# Nanobody side chains for an acidic helix and a nonpolar patch

The site posed a mixed chemical problem. An acidic stretch of helix, whose carboxylates are costly to strip of water, ran into small polar and hydrophobic residues beside a loop. A binder had to cover the nonpolar surface without leaving buried charges unpaired.

The target was an RNA polymerase alpha subunit C-terminal domain-containing protein from a Candidatus Rokubacteria bacterium, and the binder was a nanobody (VHH). All structures and binding outcomes here came from computation, not experiment.

Target sequence: MTTGAPEEDEEAEVASSEAYLREALGKTLEELALPARAINALKGADMHVVADLVQKSETDLVDVKNLGEKSIDEIKAALATLGLSLGMRIDPNVLGALGRGIAGELR

Starting nanobody: DVQLVESGGGVVQPGGSLRLSCVASGYTVHIFLMGWYRQAPGKEREKVAHIFIDGTIYYADSAKGRFTISRDESKNTVYLQMNSLRPEDTAAYYCRALIIITGVFYWGQGTLVTVSS

Numbering ran sequentially along each chain, without an antibody scheme. Every swap was made in the binder, on the best design so far, called the parent sequence.

## Trial 1

With p.Phe32Leu/p.Ile53Arg, predicted affinity decreased sharply. In the parent sequence, Phe32 in CDR1 lay against target Ser16, Ser17 and Tyr20, and Ile53 in CDR2 also met Tyr20. The variant had no reliable pose. Shrinking one nonpolar side chain and charging the other may have uncovered the tyrosine.

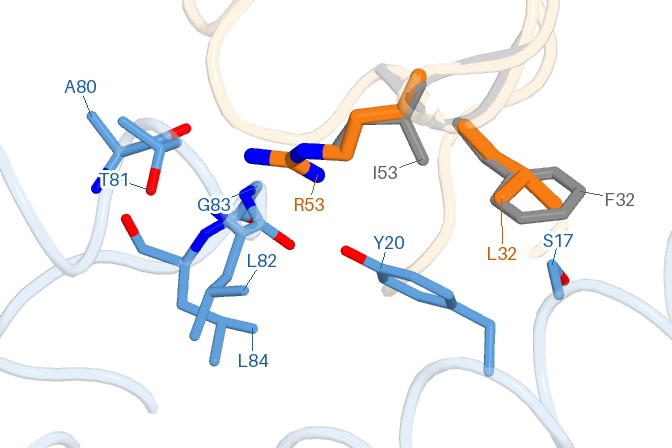
The p.Phe32Leu/p.Ile53Arg swaps are overlaid on the parent pose near target Ser17 and Tyr20, with old side chains gray, new ones orange and target residues blue. Only one of the repeated predictions is pictured each time, with dashes for its possible hydrogen bonds; some don't hold up in repeat predictions, and the text doesn't count them.

## Trial 2

The pair p.Val29Lys/p.Phe105Arg caused a large decrease in predicted affinity. Val29 in CDR1 had touched target Ala80, while Phe105 in CDR3 had covered target Glu10, Glu13 and Val14. No dependable pose emerged. Although arginine can pair with glutamate, both swaps put charge where nonpolar packing had been.

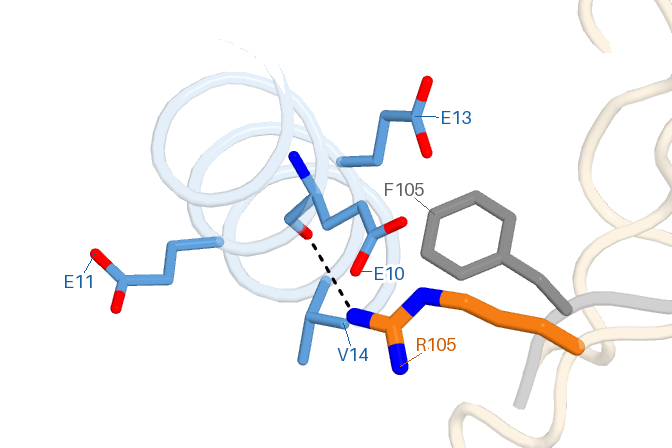
The p.Phe105Arg swap is shown beside target Glu10, Glu13 and Val14.

## Trial 3

For p.Phe32Tyr/p.Ile100Tyr, predicted affinity decreased steeply. Binder Phe32 and the CDR3 residue Ile100 had shared target Tyr20, with Ile100 also reaching Leu21. The variant could not be placed confidently. An added hydroxyl at 32 or a bulky ring at 100 may have been hard to accommodate.

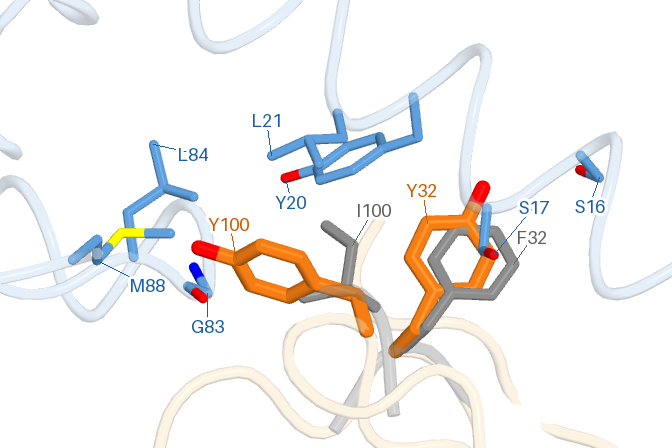
The p.Phe32Tyr/p.Ile100Tyr swaps are overlaid on the parent pose near target Ser17, Tyr20 and Leu21.

## Trial 4

Swapping in p.Leu98Phe/p.Phe105Leu brought a large decrease in predicted affinity. Both CDR3 residues had rested on target Glu13 and Val14. Exchanging them preserved composition but left the pose uncertain, suggesting that shape mattered beyond hydrophobicity.

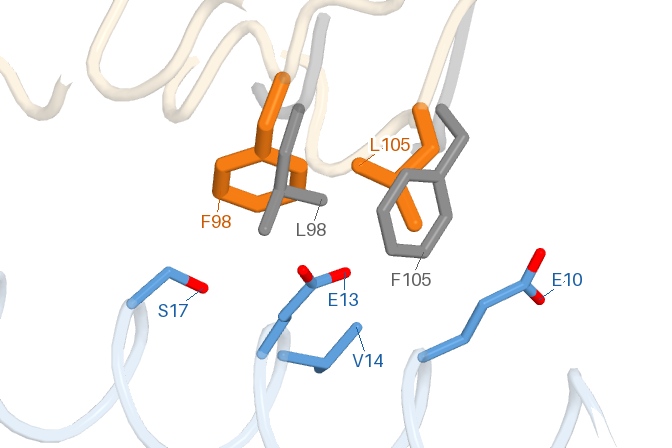
The p.Leu98Phe/p.Phe105Leu swaps are overlaid on the parent pose near target Glu13 and Val14.

## Trial 5

Predicted affinity for p.Arg96Phe/p.Phe105Pro decreased greatly. Arg96 in CDR3 had formed a salt bridge with target Glu13, which phenylalanine could not replace. Proline at 105 also removed the ring covering that glutamate and constrained the backbone. With no trustworthy pose, the effects could not be separated.

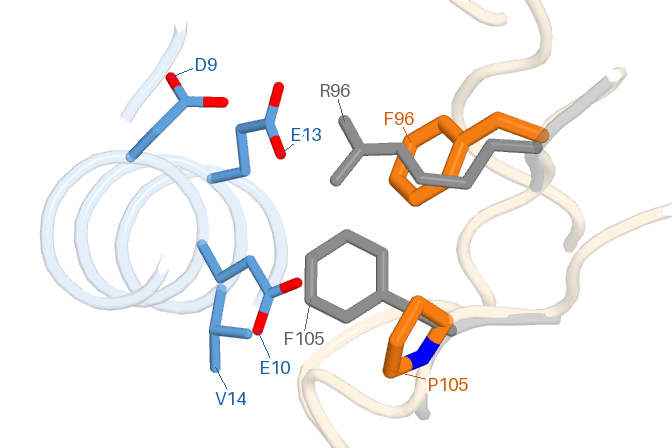
The p.Phe105Pro/p.Arg96Phe swaps are overlaid on the parent pose near target Glu10 and Glu13.

## Trial 6

After p.Tyr27Val/p.Phe105Leu, predicted affinity decreased sharply. Tyr27 in CDR1 had hydrogen-bonded to target Ser85, a bond unavailable to valine's side chain. Leucine at 105 offered less surface to target Glu10, Glu13 and Val14. Either loss could explain the unresolved pose.

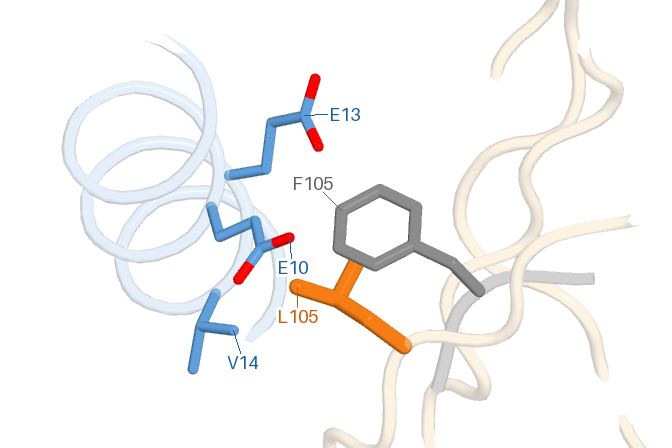
The p.Phe105Leu swap appears with target Glu10, Glu13 and Val14.

## Trial 7

The swaps p.Val29Thr/p.Leu98Arg decreased predicted affinity by a wide margin. Threonine kept valine's shape but added polarity at the contact with target Ala80. Arginine replaced a leucine lying on target Glu13 and Val14, and perhaps fitted poorly despite its complementary charge. No credible pose was found.

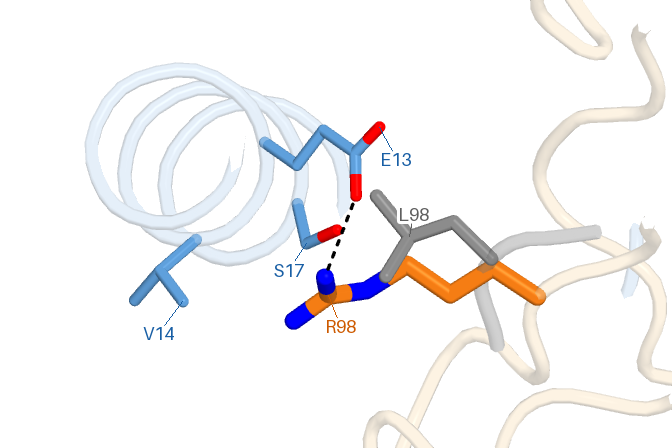
The p.Leu98Arg swap is drawn with target Glu13, Val14 and Ser17.

## Trial 8

With p.Phe32Asn/p.Leu33Arg came a steep decrease in predicted affinity. These CDR1 neighbours had covered the target helix, Phe32 at Ser16, Ser17 and Tyr20, and Leu33 at Glu13. The pose became unreliable. That glutamate already paired with binder Lys47 and Arg96, so another cation may have added little to offset the lost packing.

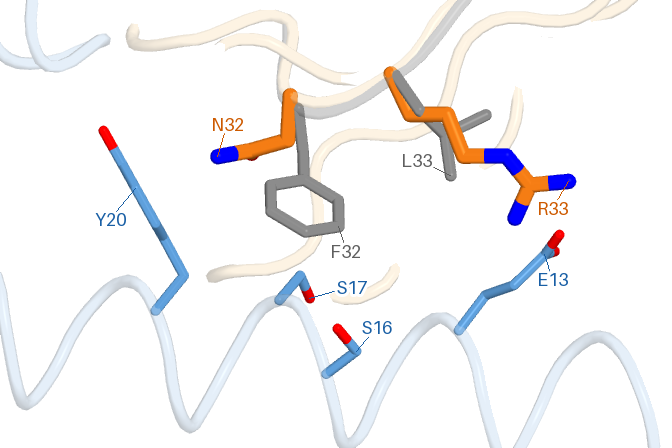
The p.Phe32Asn/p.Leu33Arg swaps are overlaid on the parent pose near target Glu13 and Tyr20.

## Trial 9

For p.Ile100Lys/p.Ile101Val, the decrease in predicted affinity was large. These CDR3 isoleucines had met hydrophobic target residues, Tyr20 and Leu21 for position 100 and Met88 for 101. The variant's placement was uncertain. Lysine may have buried an unpaired charge, while valine shortened the loop's nonpolar reach.

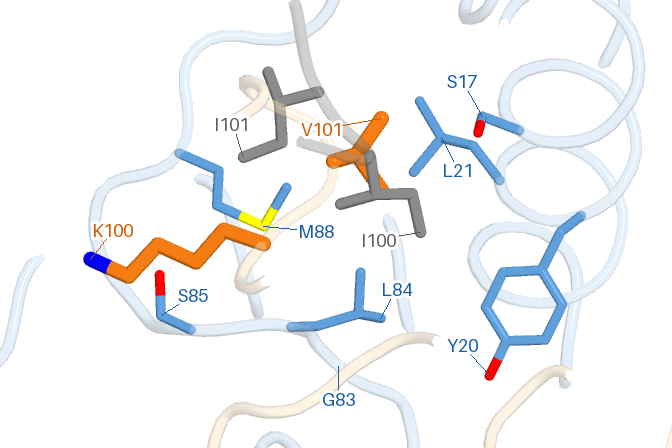
The p.Ile101Val/p.Ile100Lys swaps are shown near target Tyr20, Leu21 and Met88.

## Trial 10

The combination p.Phe32Ser/p.Arg96Phe decreased predicted affinity greatly. It removed both the ring against target Ser16, Ser17 and Tyr20 and a salt bridge to target Glu13. No convincing pose remained, and either loss may have been responsible.

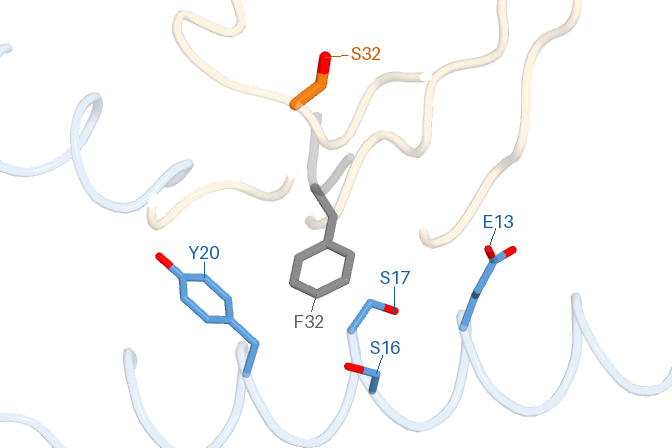
The p.Phe32Ser swap is overlaid on the parent pose near target Ser16, Ser17 and Tyr20.

## Trial 11

With p.Arg96Lys/p.Gly103Pro, predicted affinity increased. Lys96 kept the salt bridge to target Glu13. In CDR3, Gly103 had only grazed target Val14, whereas proline packed against it. Elsewhere, the binder's framework Tyr37 gained a hydrogen bond to Glu13, and its Leu98 lost contact with Val14.

Proline's ring plausibly covered the valine better while the charge pair survived, but neither swap was tested alone. Both entered the parent sequence.

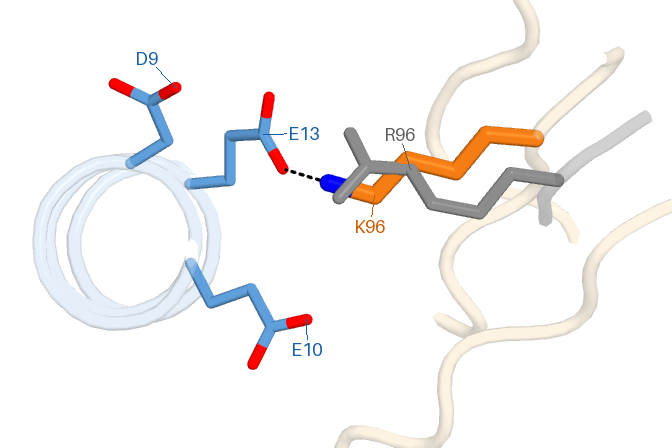
The p.Arg96Lys swap is shown with target Asp9, Glu10 and Glu13.

## Trial 12

Predicted affinity for p.Ile100Leu/p.Pro103Asn increased over the updated parent sequence. Leu100 retained isoleucine's contacts with target Tyr20 and Leu21 and also reached Ser17 and Gly83. Asn103 stayed against target Val14 while adding a hydrogen bond to Ser17, which proline's side chain could not make. Binder Ile101 gained contact with target Leu21.

Leucine's different branching and asparagine's amide may each have improved the fit. Both were carried forward, alongside Lys96.

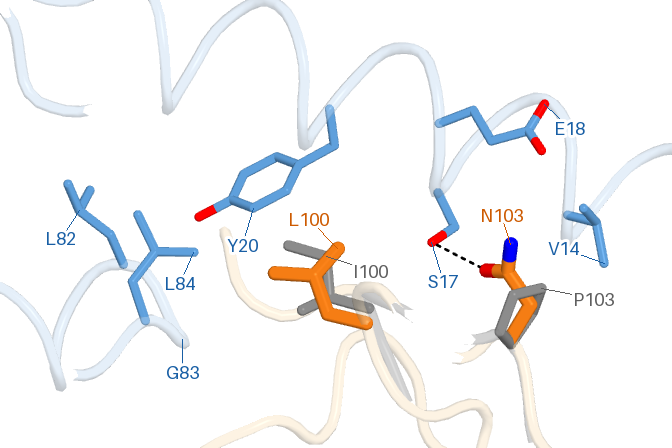
The p.Ile100Leu/p.Pro103Asn swaps appear with target Val14, Ser17, Tyr20 and Gly83.

## Trial 13

The pair p.Phe32Asp/p.Ile101Tyr decreased predicted affinity sharply. Asp32 only brushed target Ser17 and Leu21, where phenylalanine had covered Ser16, Ser17 and Tyr20. Position 101 left target Leu21 and Met88 for Arg89 and Ile90.

The whole pose shifted. Binder Tyr27 now met target Arg89, and binder Phe52 met Ser16 and Ser17. However, binder Val29 left target Ala80, and hydrogen bonds from binder His30 to the Gly83 backbone and from Tyr37 to Glu13 disappeared. The new contacts apparently did not compensate.

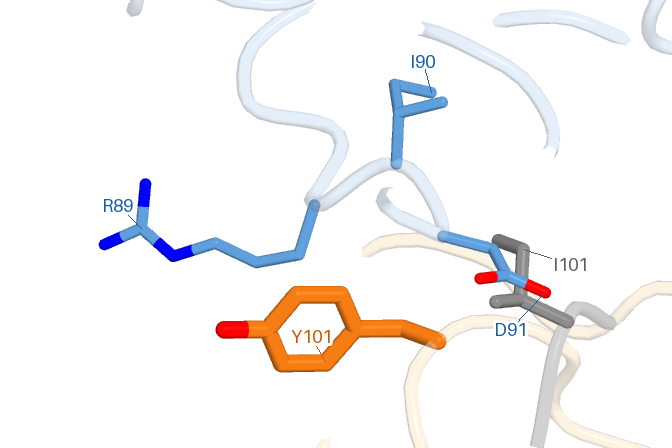
The p.Ile101Tyr swap is shown near target Arg89, Ile90 and Asp91, with the old binder overlaid on the new pose.

## Trial 14

A large decrease in predicted affinity followed p.Phe32Met/p.Leu98Phe, although both swaps stayed hydrophobic. Methionine lacked the flat face that had met target Ser16, Ser17 and Tyr20, and phenylalanine may have crowded leucine's place at target Glu13. There was no reliable pose to check either idea.

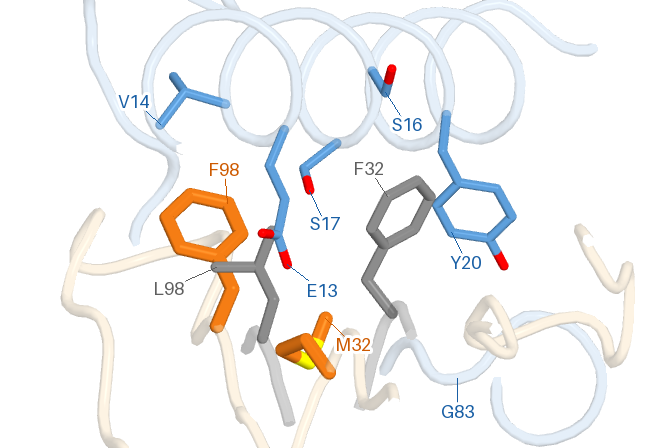
The p.Phe32Met/p.Leu98Phe swaps are drawn with target Glu13, Ser17 and Tyr20.

## Trial 15

With p.Leu98Ile/p.Leu100Ser, predicted affinity decreased steeply. Isoleucine moved the branch point of the side chain touching target Glu13. Serine was probably too small and polar to replace leucine against target Ser17, Tyr20, Leu21 and Gly83. The pose was uncertain, and neither swap could be singled out.

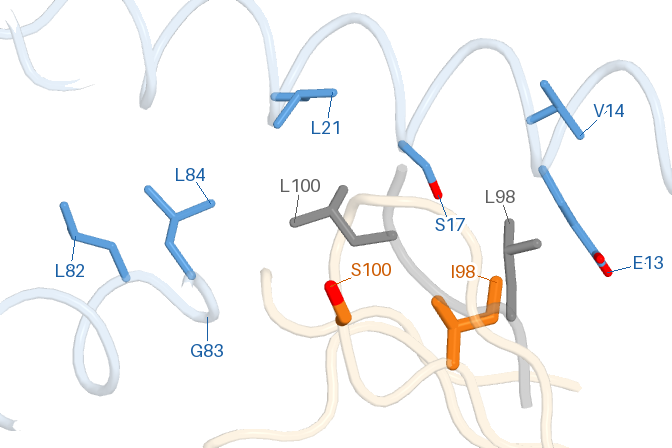
The p.Leu100Ser/p.Leu98Ile swaps appear near target Glu13, Leu21 and Gly83.

## Trial 16

For p.Leu33Asp/p.Phe105Trp, predicted affinity decreased greatly. Aspartate put a negative charge where leucine had touched target Glu13, inviting repulsion. Tryptophan may have been too large for phenylalanine's place on target Glu10, Glu13 and Val14. The variant had no dependable pose.

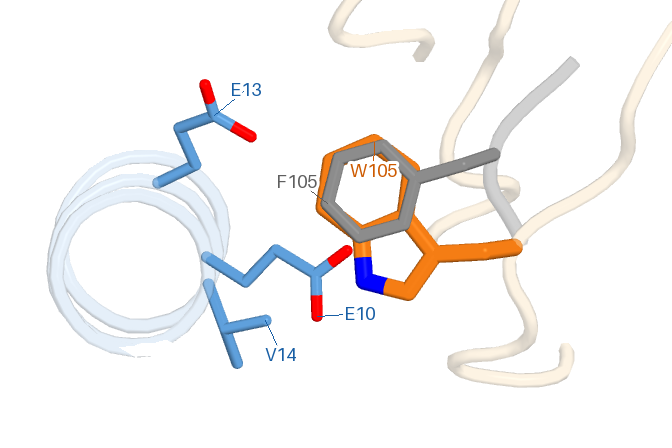
The p.Phe105Trp swap is shown beside target Glu10, Glu13 and Val14.

## The resulting design

The best design came from trial 12 and differed from the start by p.Arg96Lys/p.Ile100Leu/p.Gly103Asn. Its predicted affinity had increased greatly overall, and its interface was modelled with confidence.

Final nanobody: DVQLVESGGGVVQPGGSLRLSCVASGYTVHIFLMGWYRQAPGKEREKVAHIFIDGTIYYADSAKGRFTISRDESKNTVYLQMNSLRPEDTAAYYCKALILITNVFYWGQGTLVTVSS

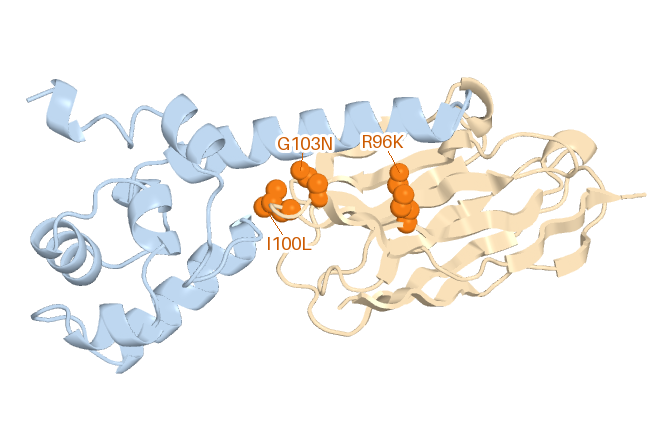
The final complex shows the target in pale blue, the binder in pale orange and side chains that differ from the start as orange spheres.

## What the target wanted

Around target Glu13, the predictions favored positive charges at binder positions 47 and 96, a hydrogen bond from Tyr37, and packing from Leu33, His50, Leu98 and Phe105. Further along the helix, they favored an aromatic Phe32 and aliphatic Ile53 and Leu100 around target Tyr20, with Asn103 touching Val14 and bonding to Ser17. At the loop side, binder Val29 covered target Ala80, His30 bonded to Gly83 and Ser85, and Ile101 bridged Leu21 and Met88.

The predictions disfavored variants that replaced Phe32, Leu98 or Phe105, removed the charge at 96, put a charge at 33, or made position 100 polar or aromatic. Because swaps always came in pairs, these preferences remained inferences. The favored pattern preserved close nonpolar packing and placed polar groups where they had a partner.